# A nanobody against a Xenorhabdus 3-oxoacyl-ACP reductase

The target is a 3-oxoacyl-ACP reductase, an enzyme of fatty acid synthesis, from an unclassified Xenorhabdus; the sequence may cover only part of the protein.

Target sequence: MLKSGGGAIVNLSAVNGFVGIAGLSPYTVAKHGVIGLTKTAALEFACKNIRVNAVAPGYVSTPKVNELPEEVLHRFSNCHPMKRMAKMEEVAEFISFLLSGKSSFCTRGIYPVDGGYLSQ

The site spans a helix running from Met88 to Leu99, a strand from Ile9 to Leu12, and nearby segments, including the stretch around Thr62. The binder is a 124-residue nanobody, numbered sequentially rather than by an antibody scheme.

Starting binder: QVKLEESGGGLVQAGGSLRLSCAASERTSGVRVMAWFRQAPGAEREFVAVINASSGRPYYADSVKGRFTISRDNAKVTVYLQMNNLKREDTAVYFCAVLDIFERSGFIDILDYWGQGTQVTVSS

A model of the two together, with the target as the first chain:
Amino acid sequence: MLKSGGGAIVNLSAVNGFVGIAGLSPYTVAKHGVIGLTKTAALEFACKNIRVNAVAPGYVSTPKVNELPEEVLHRFSNCHPMKRMAKMEEVAEFISFLLSGKSSFCTRGIYPVDGGYLSQ
Amino acid sequence: QVKLEESGGGLVQAGGSLRLSCAASERTSGVRVMAWFRQAPGAEREFVAVINASSGRPYYADSVKGRFTISRDNAKVTVYLQMNNLKREDTAVYFCAVLDIFERSGFIDILDYWGQGTQVTVSS
């Protein structure tokens, strides 16, 4: 999360900020909490022209995730209608957009980067 | 803990050029977003430019588009801001920021770092 004073803050949630996944209660609570924090901070900072948003990725391909068995990677990919995991780069690109002036009227936004995960 | 060091600021005449540098103390194994912000006296800090260090894709504030260029080195440790055709309204303290997106325990996480700032003054 980039600190205030830059005109934009981007928090990291996940699909677990909207839905639960069995066996991941502390993670799910934390990611729901990020959404609540984002909403409250956006209201508090709007008068200072500081935008506060969150990105909520689905499964993200990382070096350690990619070490998992192919069968597991296939299951993760299939969780998304787009039938693949997000790249870390795709999350970074959306964060860059939310930090930029191209998103100047976006605040309190909780933006899935989830390949359609949350539409099912 | 990543530390950031800005350099390259100073006094320059309107129409001139400066090149800012900001070096991170560590490389990242993940994905890095690097940015410049500025704060003029009595004003709020404002966005200047951002670059995705891997893809090289930049975004610029409208006020600097076409005059400023953000870039980074191959190691993705140093971010640069080439400032051309400087104007009096570009006078500010310039801050670099680095956001690292990395893996922890099978999930991604984000950490951000800020420099202490470097003064740019554009005269006449």

All structures and effects on binding described here are computational predictions, not measurements. Each round makes substitutions in the reference, the best design so far.

Round 1. V33S+I101F alters two binder residues that rest on target Ala92, with Ile101 also reaching target Ile95. In this variant, the predicted interaction is greatly weakened. No reliable pose emerges, and the starting design remains the reference. Serine offers less nonpolar surface and phenylalanine may crowd the helix, but their effects cannot be separated.

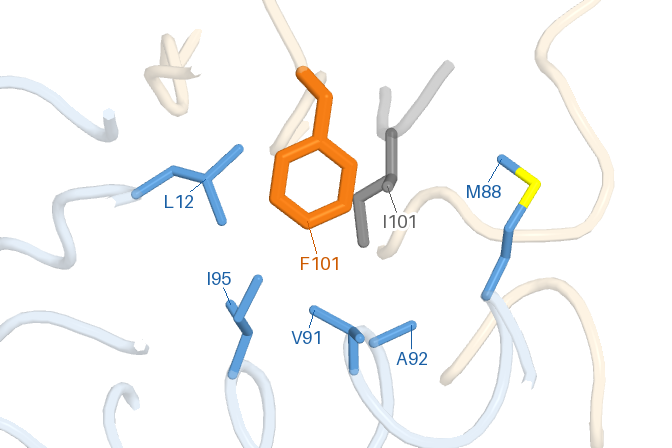
I101F is overlaid on the reference pose near target Ala92 and Ile95, with the old side chain gray, the new one orange and target residues blue. These views use one predicted model apiece and draw its polar contacts as dashes; the description keeps to bonds found in a majority of the models.

Round 2. I101W changes only the CDR3 isoleucine lying against target Ala92 and Ile95. Next to the reference, the variant is predicted to bind far worse. It cannot be placed with confidence and is dropped. The space beside the helix is probably too small for an indole ring.

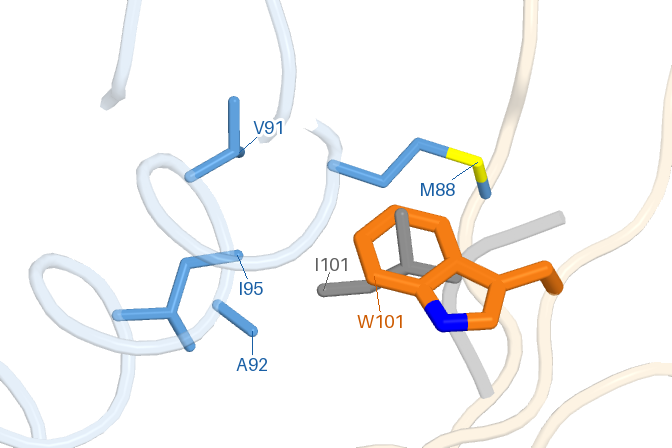
I101W is overlaid on the reference pose beside target Met88, Val91, Ala92 and Ile95.

Round 3. L99T+E103N replaces binder Leu99, which touches target Leu2, and binder Glu103, which lies against target Thr62 and Lys64, hydrogen-bonding to the former and to the backbone of the latter. This binder is expected to engage the target far less tightly than the reference. Its pose is uncertain, and it is set aside. Asparagine may be too short to keep those bonds, though the loss of leucine could also matter.

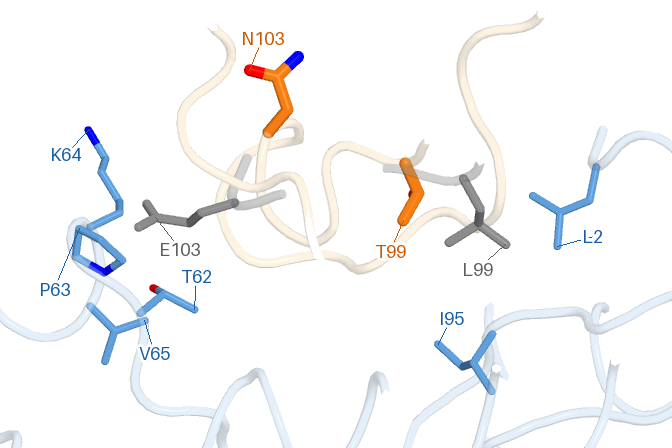
E103N and L99T are shown with target Leu2, Thr62 and Lys64.

Round 4. N52H+Y59T acts on CDR2, where Asn52 hydrogen-bonds to target Glu89 and Glu93, and Tyr59 covers target Ser96, Phe97, Ser100 and Lys102. The pair is predicted to be detrimental to binding and is not kept. His52 bonds to Glu93 but not Glu89, while Thr59 reaches only Lys102. Binder Ser54 and Ser55 gain backbone bonds to Glu93, but these apparently do not offset the packing lost here and at binder Val33, Phe37 and Leu99.

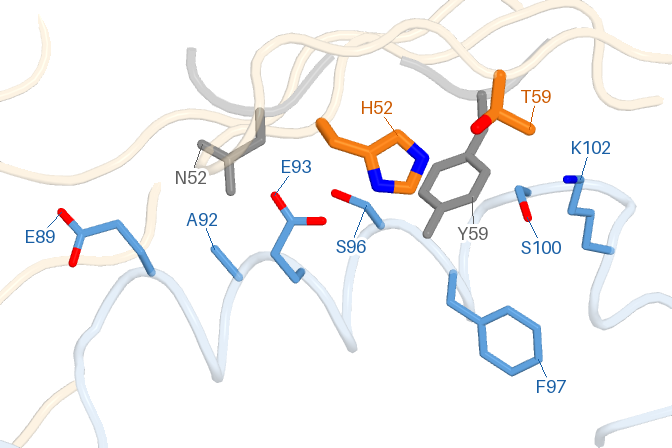
Y59T and N52H are shown with target Glu89, Glu93, Ser96, Phe97 and Lys102.

Round 5. N52Q+L99I lengthens the binder amide that bonds to target Glu89 and Glu93, and reshapes the leucine touching target Leu2. Predicted binding is improved, and the variant becomes the reference. Gln52 lies against target Ala92 and Glu93, while binder Ile99 grazes target Leu99. In the framework, Glu44 meets target Lys48 and Trp114 leaves target Leu2. The longer amide may fit the helix better, but neither substitution is tested alone.

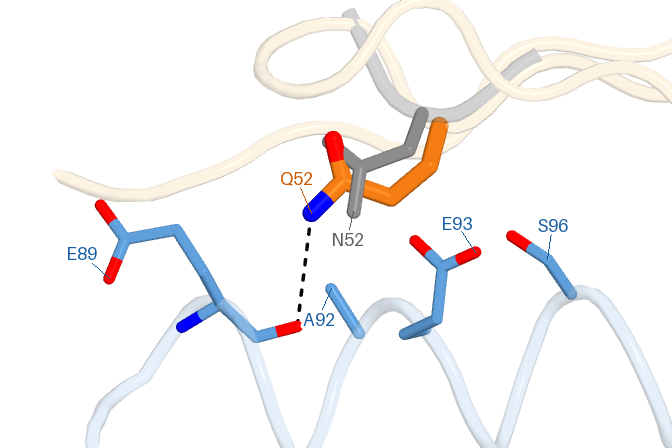
N52Q is shown beside target Glu89, Ala92, Glu93 and Ser96.

Round 6. V33T+Q52H+G106Y changes binder Val33 and Gln52, both on target Ala92, and Gly106, which skims target Val65. After these substitutions, the computed affinity is much lower, and the reference stands. Tyr106 gains target Lys64, Val65 and Leu68, but Thr33 and His52 largely let go of Ala92. The salt bridge from binder Arg57 to target Glu93 also breaks, suggesting that the new loop contacts cannot make up for a poorer fit on the helix.

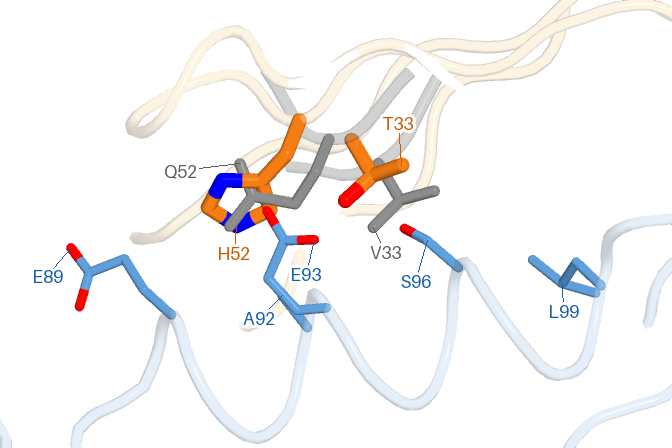
Q52H and V33T are shown with target Ala92, Glu93 and Ser96.

Round 7. Y59G+L111F removes the binder ring covering target Ser96, Phe97, Ser100 and Lys102, and enlarges Leu111, which has no lasting target contact. The modelled interaction is weakened, so the variant is dropped. Neither new residue holds on to the target. Loss of the tyrosine's broad surface is the likelier cause, although Phe111 could act indirectly.

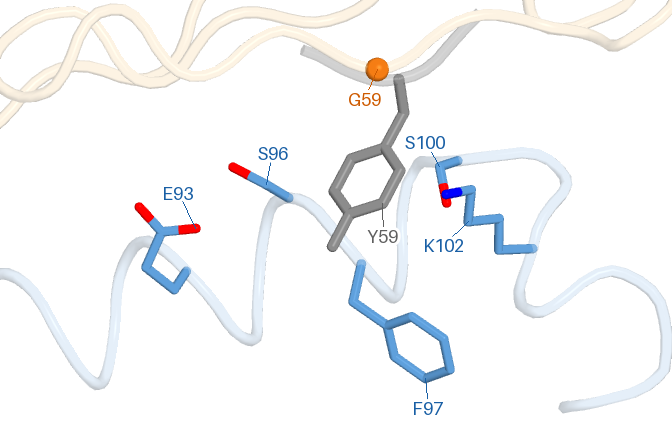
Y59G is shown opposite target Ser96, Phe97, Ser100 and Lys102.

Round 8. Y59I+F107W+I110K replaces the same tyrosine, along with binder Phe107, on target Leu24 and Tyr27, and Ile110, on target Leu12. Next to the reference, this variant is predicted to bind far worse. It yields no dependable pose and is discarded. Three packing residues change at once, and a charge against Leu12 is only one plausible cost.

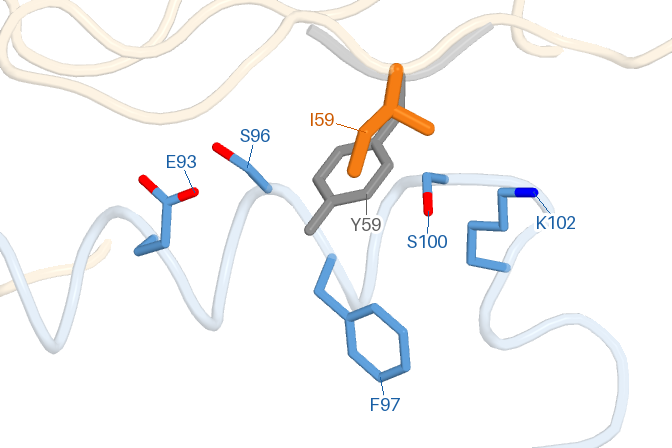
Y59I is overlaid on the reference pose near target Ser96, Phe97, Ser100 and Lys102.

Round 9. Q52W exchanges the binder glutamine lying on target Ala92 and Glu93 for tryptophan. The binder bearing it is expected to engage the target far less tightly than the reference. No convincing pose is found, and Gln52 stays. A large, rigid ring probably cannot settle where a slim, flexible amide does.

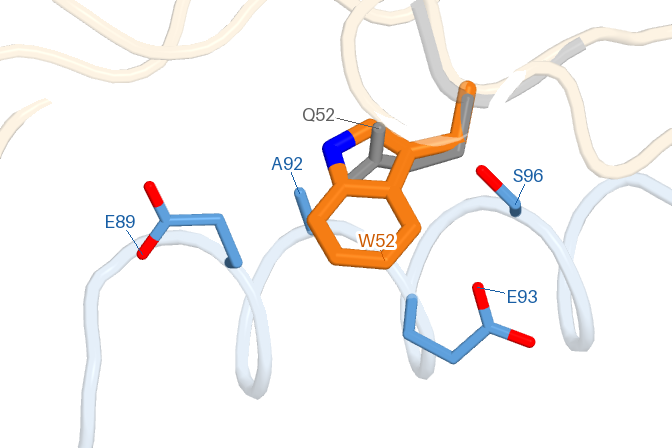
Q52W is shown beside target Glu89, Ala92, Glu93 and Ser96.

Round 10. I101V+F102Y+S105D alters three CDR3 residues: Ile101 on target Ala92 and Ile95, Phe102 at the fringe of target Met88, and Ser105, which has no stable contact. The combination is predicted to be beneficial and becomes the reference. Val101 keeps Ala92 but gives up Ile95, Tyr102 still only brushes Met88, and Asp105 stays clear of the target. These contacts do not explain the gain.

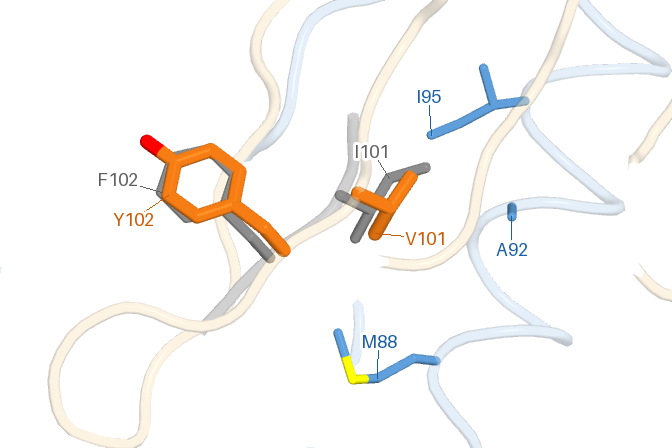
I101V and F102Y are shown with target Met88, Ala92 and Ile95.

Round 11. S55N+Y59K+D112A changes binder Ser55, hydrogen-bonded to target Glu93; Tyr59, on the patch around target Phe97; and Asp112, loosely beside target Met1 and Lys3. Predicted binding is severely impaired, and the variant is not retained. Asn55 keeps the hydrogen bond, and Ala112 has no steady partner. Lys59 forms a salt bridge with Glu93, while binder Arg57 and Gln52 lose that residue. The lysine appears to displace an existing ion pair while forfeiting the aromatic packing.

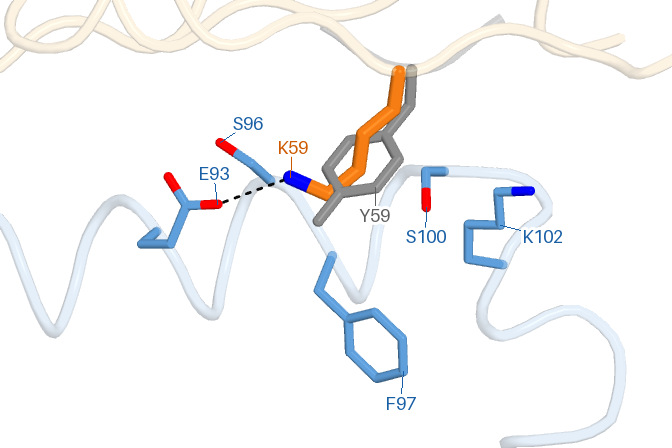
Y59K is shown with target Glu93, Ser96, Phe97 and Lys102.

Round 12. R57E+E103L replaces binder Arg57, salt-bridged to target Glu93, and Glu103, hydrogen-bonded to target Thr62 and the Lys64 backbone. After this change, the expected affinity is much lower. The pose is unreliable and the reference is unchanged. Glu57 would likely repel Glu93, and a leucine side chain cannot form hydrogen bonds.

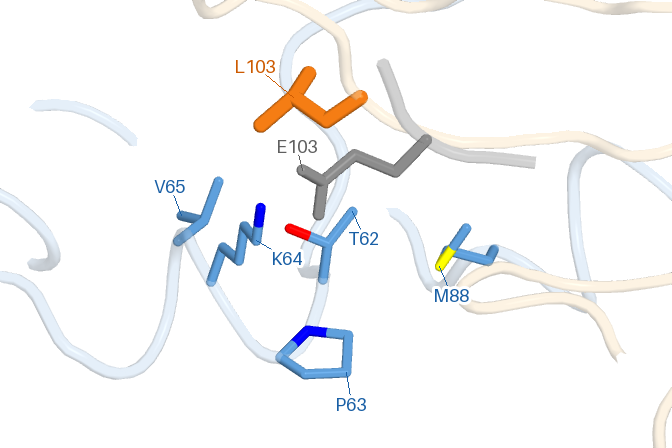
E103L is shown beside target Thr62, Pro63, Lys64 and Val65.

Round 13. R57Q+E103I revisits the same binder residues, the partners of target Glu93 and of Thr62 and Lys64. The predicted interaction is greatly weakened. This variant also lacks a credible pose and is dropped. Glutamine carries no charge, so repulsion alone cannot account for both rounds; losing the salt bridge, the Glu103 bonds or both would.

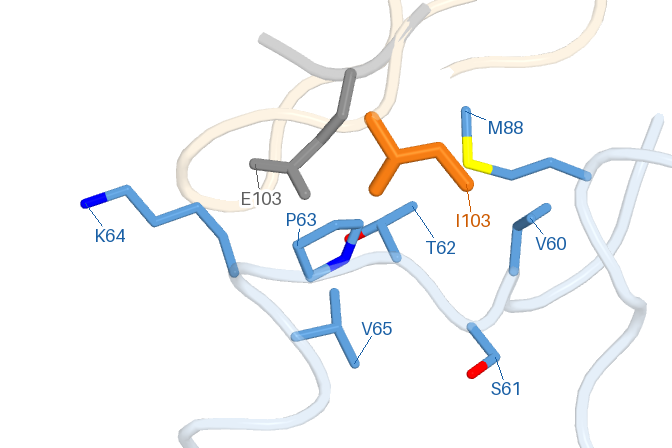
E103I is overlaid on the reference pose near target Thr62, Lys64 and Val65.

Round 14. Q52Y+G106Q changes binder Gln52, on target Ala92 and Glu93, and Gly106, lightly touching target Thr62, Lys64 and Val65. Next to the reference, the variant is computed to bind far worse and is set aside. Tyr52 lies on target Glu93 and Ser96, while Gln106 merely grazes target Val65 and Leu68. Binder Val50 leaves Ser96 and Ser55 loses its bond to Glu93, suggesting that the ring unsettles its CDR2 neighbours.

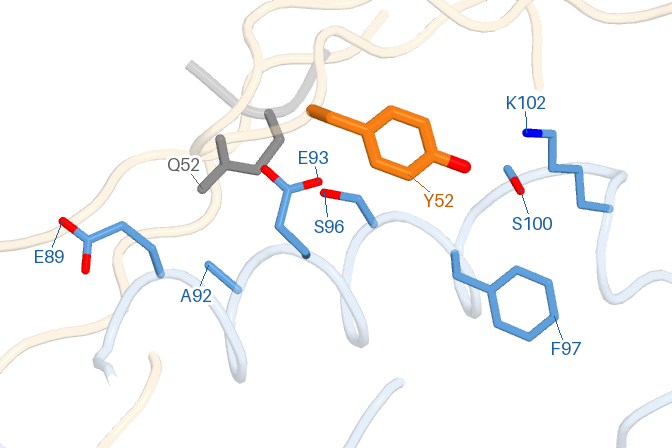
Q52Y is shown with target Ala92, Glu93 and Ser96.

Round 15. D112R reverses the charge of a CDR3 residue in marginal contact with target Met1 and Lys3. This binder is predicted to engage the target more tightly and becomes the reference. Arg112 hydrogen-bonds to target Asn11 and the backbone of Val10. Its length and guanidinium donors probably let it reach a strand that aspartate cannot, and the gain belongs to this substitution alone.

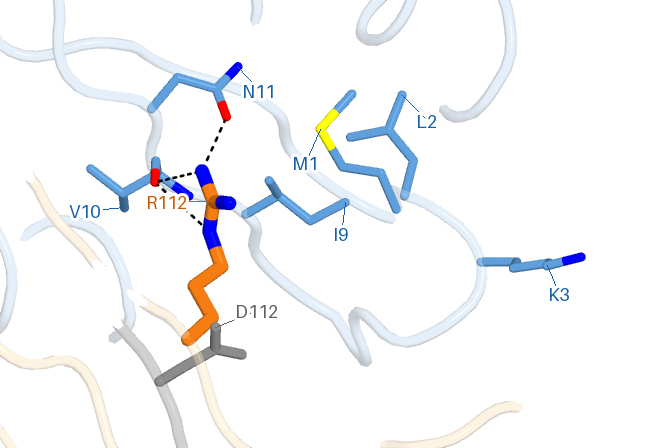
D112R is shown with target Met1, Lys3, Val10 and Asn11.

Round 16. V101D+G106L+D109L alters binder Val101, on target Ala92; Gly106, just touching target Val65; and Asp109, at the edge of target Leu12 and Lys31. The combination is predicted to be highly detrimental. No trustworthy pose results, and it is not kept. Burying a carboxylate against Ala92 is a likely cost, though either leucine may contribute.

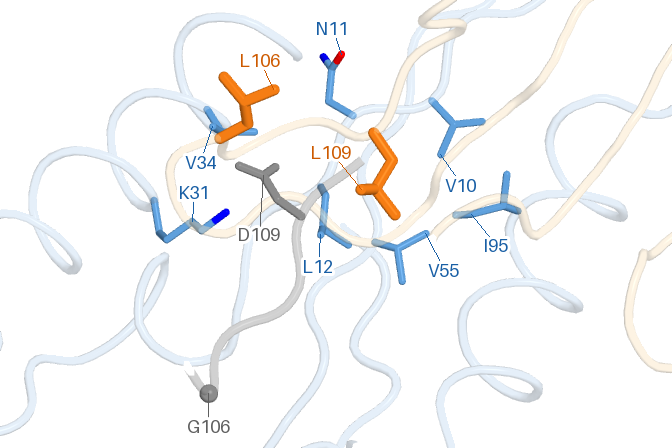
D109L and G106L are overlaid on the reference pose, with target Val10, Asn11, Leu12 and Lys31 drawn.

The best design is the round 15 variant, carrying N52Q+L99I+I101V+F102Y+S105D+D112R. It has a confidently modelled interface and is predicted to bind far better than the starting design.

Final binder: QVKLEESGGGLVQAGGSLRLSCAASERTSGVRVMAWFRQAPGAEREFVAVIQASSGRPYYADSVKGRFTISRDNAKVTVYLQMNNLKREDTAVYFCAVIDVYERDGFIDILRYWGQGTQVTVSS

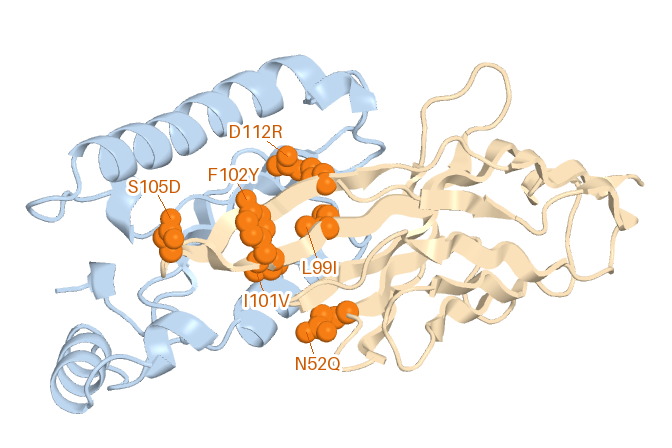
The final complex shows the target in pale blue and the binder in pale orange, with side chains that differ from the start as orange spheres.

The predictions favor compact nonpolar side chains at binder positions 31, 33 and 101 around target Ala92, with Gln52, Ser55 and Arg57 surrounding target Glu93. They favor tyrosine at binder position 59 over target Ser96 to Lys102, glutamate at 103 to bond with target Thr62 and Lys64, and arginine at 112 for target Val10 and Asn11. Binder Phe107 on target Tyr27, and Ile108 and Ile110 around target Leu12, supply further hydrophobic packing, though their individual worth is untested.

The clearest things to avoid are tryptophan at binder position 52 or 101, each strongly disfavored on its own. The predictions also weigh against other rings at these positions, charge at 101 or 110, any side chain tried in place of Gly106, and the loss of Arg57, Tyr59 or Glu103, although that evidence comes only from combined substitutions.